Engineer: The target is the PRC barrel domain of ribosome maturation factor RimM: SEDEFYWRELFGMEVVTSQGYGLGIVDDIFETGSNDVLVVKANLKDAFGKKERLIPFIDEQVIKVIDREAQRIEVDWDPGF

The starting minibinder is: SLREKYESLRNRLQGLYNEYKDDKRFIKILKFYEKTKIKYENVDFNDEDAVRKVRRLIKAAFIDIYLFLKALNQ

Co-folded model of the target and the binder:
């Protein structure tokens, strides 16, 4: 319902750390019992060797900014995790 | 392997159970684990997409445990 509407909005957004590192592009979203999780497909030649990252969608703790005009999500996340 | 990752998750939660079984946040993690267990037990190992999805569920559970324990330490 409304959660599904939110998820459609997030697909394709660029995910970057607060330090400016590009983690990748939102490719899928799924639910846990605690929070939603963004599946972020890593850029080719990712500096940390990741193919994808799982980023918990937790406002303030992890998700810092959602910029709908820029289609970008800023997160507090360790790119190596 | 997927089996090793699943067993590691089960063992980790078993080790935390007695201390945190009444914590509402930990109970949510346990409920997600039960869903993950069902998915794992029914996974078709020849279906690459299904295996990948179960691997994601297991990793998400570990992340939830990490965040839960981190929150306890402030």
């Amino acid at each position: 319902s409304e959660d599904e509407f939110y998820w459609r909005e997030l697909f394709g957004m660029e995910v970057v750390t607060s330090q400016g590192y590009g983690l990748g592009i939102v490719d899928d979203i799924f639910e846990t019992g605690s929070n939603d999780v963004l599946v972020v497909k890593a850029n080719l030649k990712d500096a940390f060797g990741k193919k994808e990252r799982l980023i918990p969608f937790i406002d303030e703790q992890v998700i810092k900014v959602i910029d709908r005009e820029a289609q970008r999500i800023e997160v507090d996340w360790d790119p190596g995790f | 392997s997927l089996r090793e990752k699943y067993e590691s998750l089960r063992n980790r939660l078993q080790g935390l159970y007695n201390e945190y079984k009444d914590d509402k946040r930990f109970i949510k993690i346990l409920k997600f684990y039960e869903k993950t267990k069902i998915k794992y037990e029914n996974v078709d190992f020849n279906d690459e997409d299904a295996v990948r999805k179960v691997r994601r569920l297991i990793k998400a559970a570990f992340i939830d445990i990490y965040l839960f324990l981190k929150a306890l330490n402030q």

Analyst: Every structure and binding outcome here is a computed prediction, not a measurement.

Engineer: What is the expected effect of mutating the binder's Gln14 to Glu and Arg52 to Ile?

Analyst: They are expected to enhance binding. Neither position 14 in helix 1 nor position 52 in helix 3 steadily touches the target, before or after, so contacts don't explain the gain. This design becomes the template, the running best that receives new mutations.

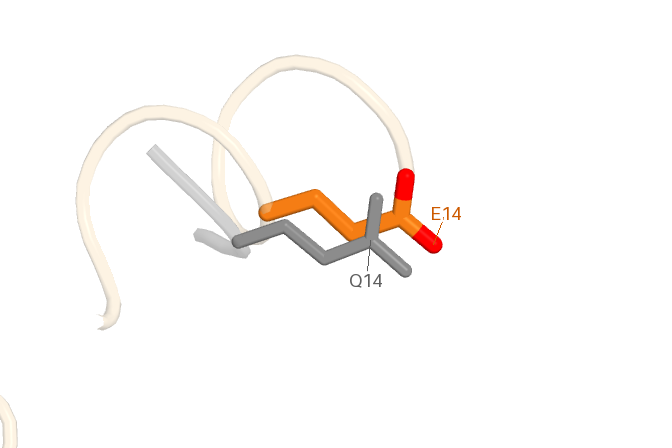
Gln14 to Glu, old side chain gray and new orange, with no target residue (otherwise blue) near enough to draw. Dashes in these pictures mark polar contacts in a single prediction; the discussion ignores those that don't recur across predictions.

Engineer: If the template carries Ile29 to Pro and Ile63 to Gln, does binding get stronger?

Analyst: No, it is predicted to weaken greatly. Ile63 in helix 3 rests against the target's Leu54, Pro56, Trp77 and Phe81. Gln keeps the aromatic contacts and hydrogen-bonds to Leu54's backbone, but both it and binder Leu67 lose Pro56. In helix 2, Pro29 gives up a faint touch on target Ser34. A polar amide probably suits that hydrophobic patch poorly, though proline may also distort its helix.

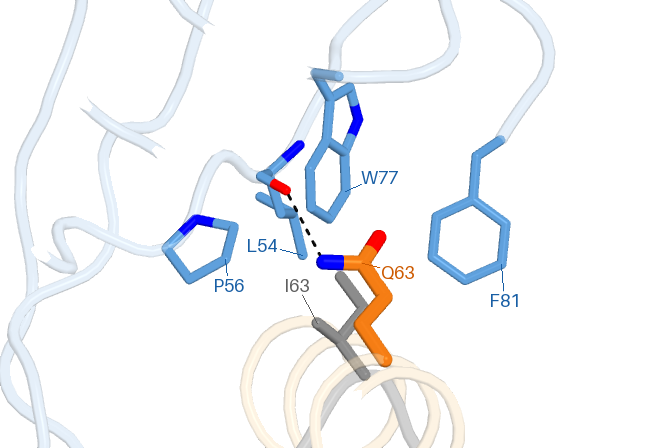
Ile63 to Gln beside target Leu54, Pro56, Trp77 and Phe81.

Engineer: What happens to binding with Lys28 to Glu and Arg56 to Pro?

Analyst: Predicted binding decreases sharply, and no reliable bound arrangement emerges. In the template, Arg56 in helix 3 forms salt bridges with target Asp28 and Glu52 and lies against Phe30, Val39 and Leu54. Binder Lys28 only grazes target Gly33 and Ser34. Trading arginine for an uncharged helix breaker is the likelier cause.

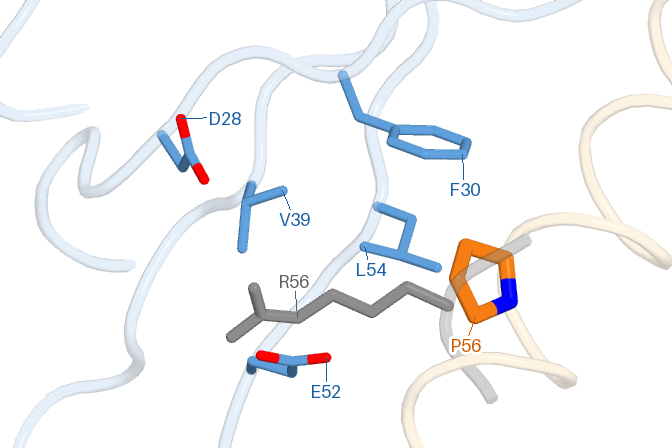
Arg56 to Pro with target Asp28, Phe30, Val39, Glu52 and Leu54.

Engineer: Is Glu4 to Lys something I'd regret ordering?

Analyst: Not really; predicted binding is essentially unchanged. This helix 1 position makes no lasting target contact with either charge. The template keeps Glu4.

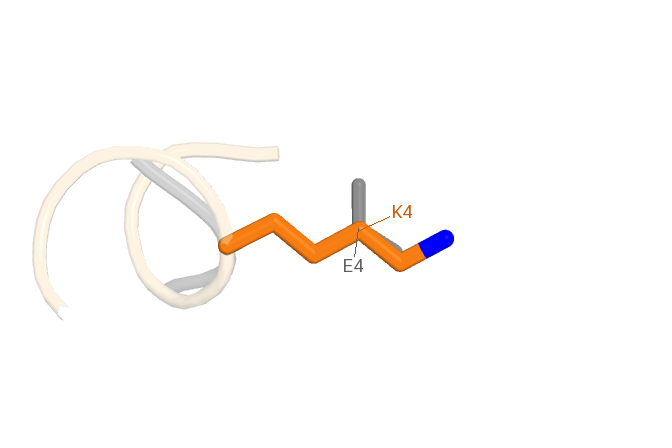
Glu4 to Lys, with no target residue close enough to show.

Engineer: Would Arg56 to Ile and Asp64 to His hurt how the binder sticks?

Analyst: Yes, they're predicted to hurt badly, leaving the binder's placement uncertain. Isoleucine fits a helix better than proline but cannot replace Arg56's salt bridges. Binder Asp64 hydrogen-bonds to target Thr32 in the template, so its replacement may share the blame.

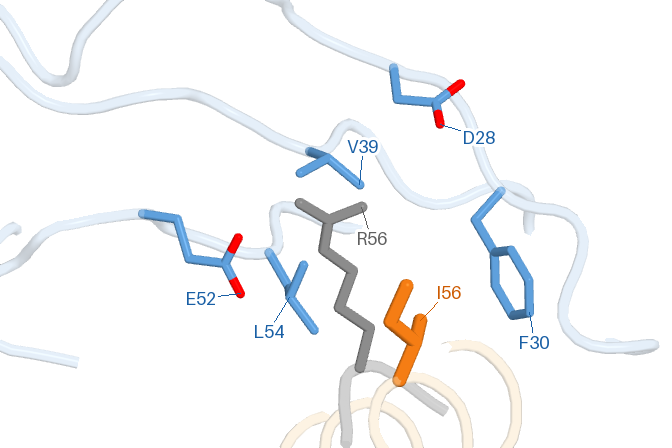
Arg56 to Ile among target Asp28, Phe30, Val39, Glu52 and Leu54.

Engineer: What effect should I expect from Phe32 to Gly and Lys59 to Met?

Analyst: They are expected to have little effect, so the template stands. Binder Phe32 in helix 2 leans on target Thr32, and binder Lys59 on target Leu54. Both contacts fade, and binder Leu67 leaves target Pro56. New contacts may compensate: binder Lys28 meets target Ser34 and hydrogen-bonds to Asn35, while binder Lys35 bonds to the backbone of target Glu31.

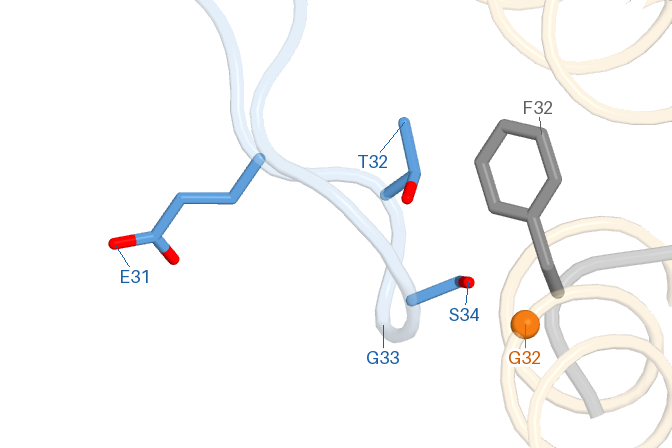
Phe32 to Gly near target Glu31, Thr32, Gly33 and Ser34.

Engineer: With Leu57 to Lys, does binding get stronger?

Analyst: Yes, it is predicted to get much stronger, and Lys57 joins the template. Leu57 in helix 3 sits against target Phe30, whereas lysine has no stable partner, so the contacts don't account for this. A positive charge might suit the acidic target, but that is only an inference.

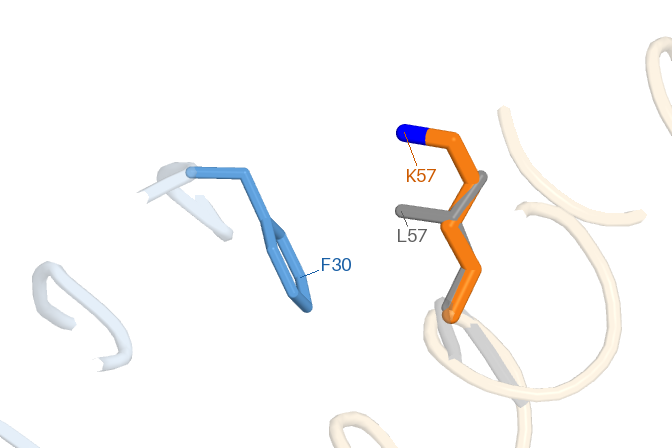
Leu57 to Lys beside target Phe30.

Engineer: Suppose I introduce Lys28 to Ala and Arg56 to Ile. What happens?

Analyst: Computed binding drops steeply, with no dependable pose. Binder Lys28 only brushes the target loop from Thr32 to Ser34, while Arg56 holds two salt bridges despite the like charge of target Lys41 nearby. Ile56 now fares badly alongside two different mutations, which points toward the missing arginine.

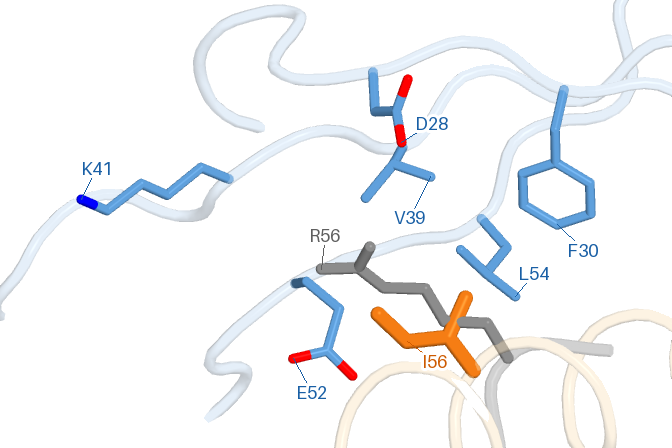
Arg56 to Ile with target Asp28, Phe30, Val39, Lys41, Glu52 and Leu54.

Engineer: Would I regret ordering Ile29 to Leu with Phe32 to Tyr?

Analyst: Probably; modelled binding gets far worse. Tyr32 still rests on target Thr32, but binder Asp64 loses its hydrogen bond to that residue, and Leu29 lacks isoleucine's light touch on target Ser34. The added hydroxyl may disturb the fit at this loop, although the two mutations aren't separated.

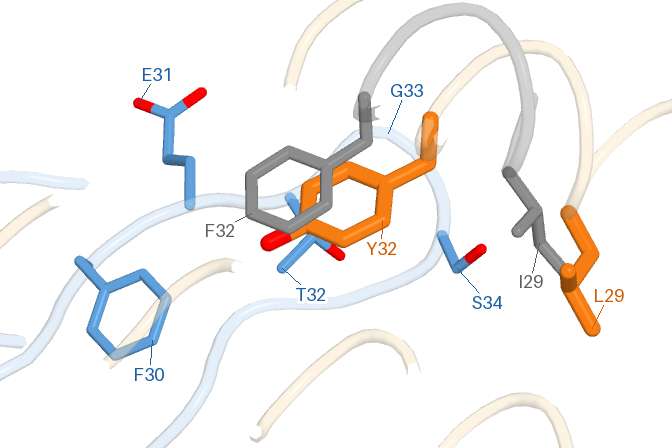
Phe32 to Tyr and Ile29 to Leu along target Phe30 through Ser34.

Engineer: Would Lys59 to Asp and Asp64 to Asn hurt binding?

Analyst: No, they're predicted to help, and both enter the template. Asn64 in helix 3 keeps the hydrogen bond to target Thr32 and adds one to Asn35, plausibly because an amide can both donate and accept. Asp59 only skims target Leu54, where lysine makes fuller contact. The extra bond is an appealing explanation, but either mutation could be responsible.

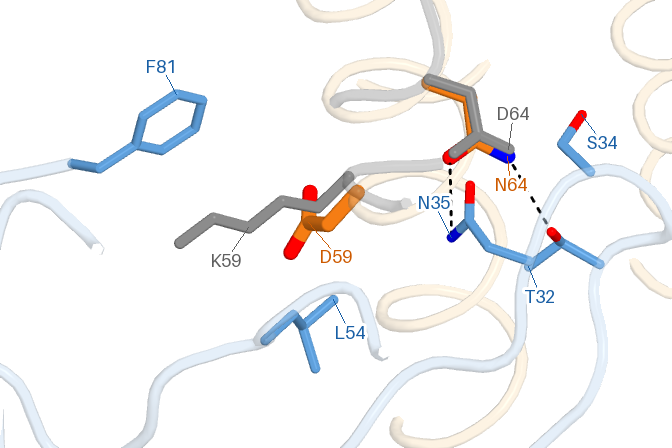
Asp64 to Asn and Lys59 to Asp with target Thr32, Ser34, Asn35, Leu54 and Phe81.

Engineer: What is the expected effect of Tyr66 to Phe?

Analyst: Essentially none is expected. Either ring at this helix 3 position lies against target Phe81, suggesting the hydroxyl contributes little. Tyr66 stays.

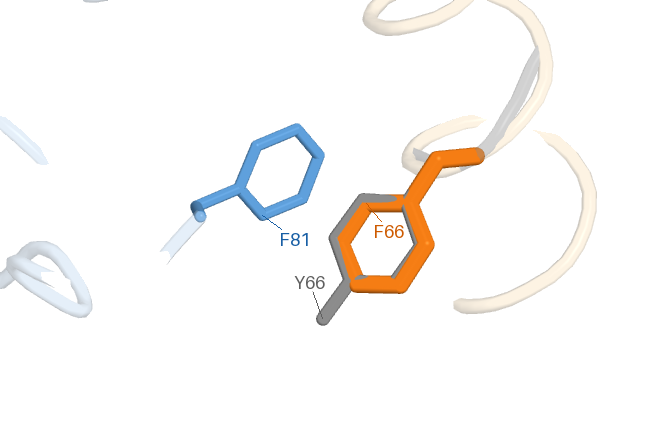
Tyr66 to Phe next to target Phe81.

Engineer: If the binder carries Phe32 to Tyr and Arg56 to Lys, does it bind more strongly?

Analyst: No, predicted binding weakens substantially. Lys56 keeps the salt bridge to target Glu52 but loses arginine's packing against Phe30 and Val39, and binder Ile63 loses target Trp77. Charge alone may therefore be insufficient at position 56. However, Tyr32, though still against target Thr32, appears in another poor design and may contribute.

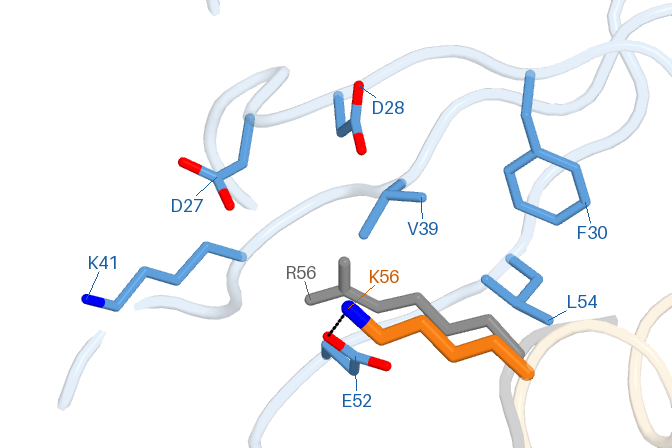
Arg56 to Lys near target Asp28, Phe30, Val39, Lys41 and Glu52.

Engineer: What happens when I introduce Lys57 to Arg and Lys70 to Leu?

Analyst: Predicted binding stays put, and so does the template. Lys57 now just grazes target Phe30, and arginine finds no steady contact there. Position 70 has none with either side chain. A salt bridge appears between binder Arg55 and target Glu52 without evident net benefit.

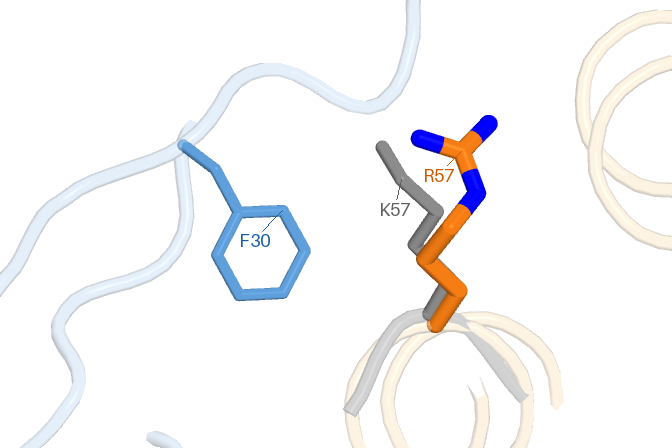
Lys57 to Arg beside target Phe30.

Engineer: Are Lys28 to Glu and Asn64 to Glu mutations I'd regret?

Analyst: Probably; binding is predicted to get worse. Glu64 still hydrogen-bonds to target Thr32 and Asn35, Glu28 brushes only target Ser34, and binder Arg55 gains a salt bridge to target Glu52. Those contacts hardly explain the decline. Adding negative charge near an acidic target might.

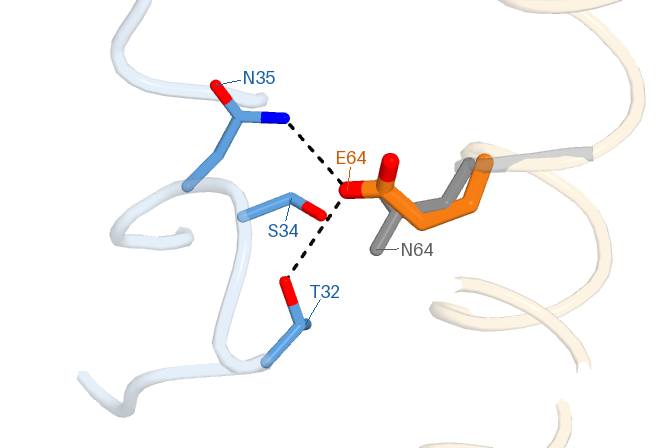
Asn64 to Glu with target Thr32, Ser34 and Asn35.

Engineer: Would Phe32 to Ser and Tyr66 to Phe hurt how it sticks?

Analyst: Yes, they're predicted to hurt a great deal. Phe66 still meets target Phe81 and is neutral alone on this template, which implicates Ser32. Serine trades ring packing on target Thr32 for a hydrogen bond to its backbone, while binder Lys57 gains contacts with target Phe30 and the Glu31 backbone. These apparently don't make up for the ring.

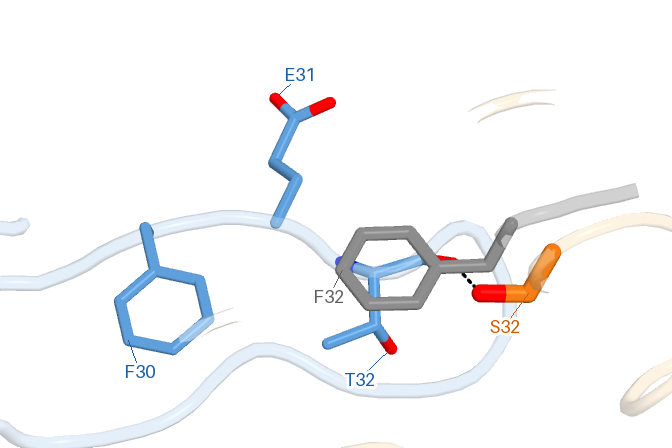
Phe32 to Ser near target Phe30, Glu31 and Thr32.

Engineer: What should Tyr66 to Leu do to binding?

Analyst: It is expected to have no real effect. Leucine also reaches target Phe81, so an aromatic ring seems optional here. Binder Ile63 loses target Trp77 and binder Asn64 loses its bond to target Asn35, suggesting neither contact is essential. The template keeps Tyr66.

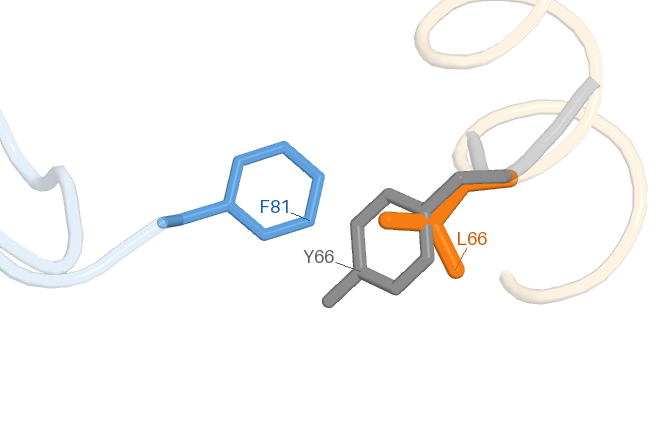
Tyr66 to Leu next to target Phe81.

Engineer: With Phe32 to Asn and Asn64 to Ser, does binding get stronger?

Analyst: No, it is predicted to become far weaker. Asn32 hydrogen-bonds to the target's Thr32 backbone and Ser34 and touches Gly33, and binder Lys28 and Lys57 gain contacts too. But the phenyl ring is gone, and the shorter Ser64 loses the bonds to target Thr32 and Asn35. Either loss could outweigh the additions.

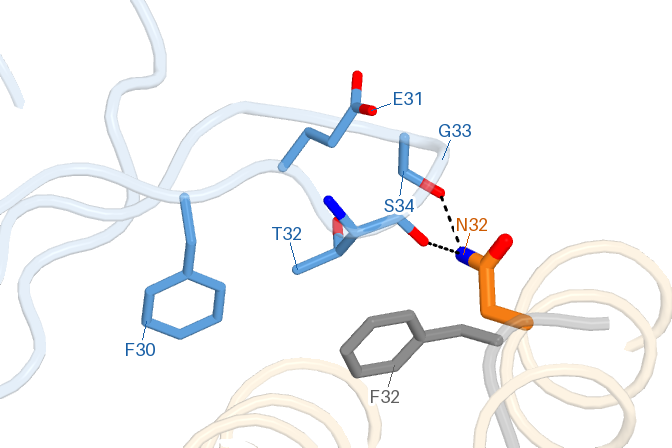
Phe32 to Asn along target Phe30 through Ser34.

Engineer: What happens to binding with Arg56 to Tyr and Ala60 to Phe?

Analyst: Modelled binding falls sharply, and the binder has no trustworthy placement. Tyrosine cannot form Arg56's salt bridge to target Glu52. Ala60, one helical turn along, sits against target Phe30, where a bulky ring may not fit. Their separate costs are unknown.

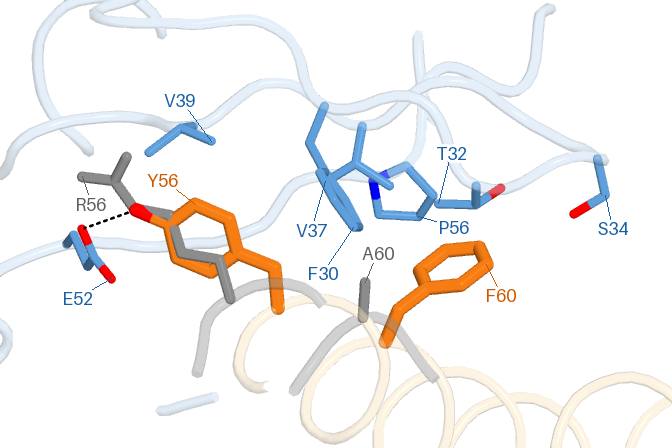
Arg56 to Tyr and Ala60 to Phe near target Phe30, Val37, Val39 and Glu52.

Engineer: Which design is best overall?

Analyst: The one carrying Gln14 to Glu, Arg52 to Ile, Leu57 to Lys, Lys59 to Asp and Asp64 to Asn. It is predicted to bind far better than the start, with a confidently modelled interface.

Its sequence is: SLREKYESLRNRLEGLYNEYKDDKRFIKILKFYEKTKIKYENVDFNDEDAVIKVRRKIDAAFINIYLFLKALNQ

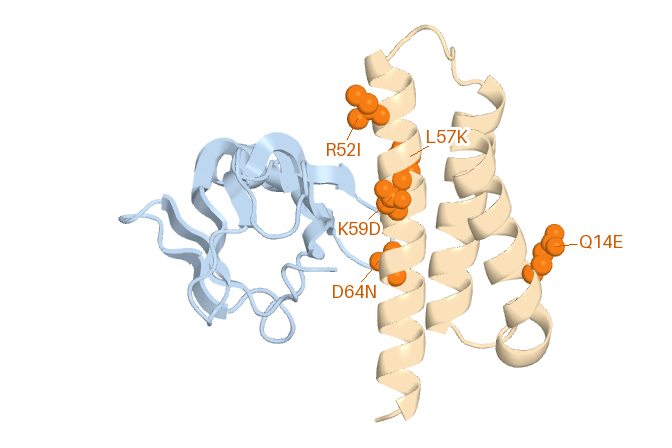
The final complex, target pale blue and binder pale orange, with side chains that differ from the start as orange spheres.

Engineer: What does this target want from a binder?

Analyst: The predictions favor an interface carried mainly by helix 3. Arg56 combines a salt bridge to target Glu52 with packing against Phe30 and Val39, and small Ala60 also fits against Phe30. Hydrophobic Ile63, Tyr66 and Leu67 cover the target's Leu54, Pro56, Trp77 and Phe81, with Phe or Leu equally acceptable at position 66. Lys is favored over Leu at 57, though contacts don't show why.

At the target's Thr32 loop, they favor Phe at binder position 32 and a hydrogen-bonding side chain at 64, with Asn doing well alongside Asp59. Designs with Tyr, Ser or Asn at 32 all fare badly, yet Gly paired with Met59 is tolerated, perhaps because neighboring lysines compensate.

The predictions argue against replacing Arg56, putting proline in these helices, enlarging Ala60, making position 63 polar, or placing Glu at both 28 and 64. Those warnings come from paired mutations, so individual blame remains an inference.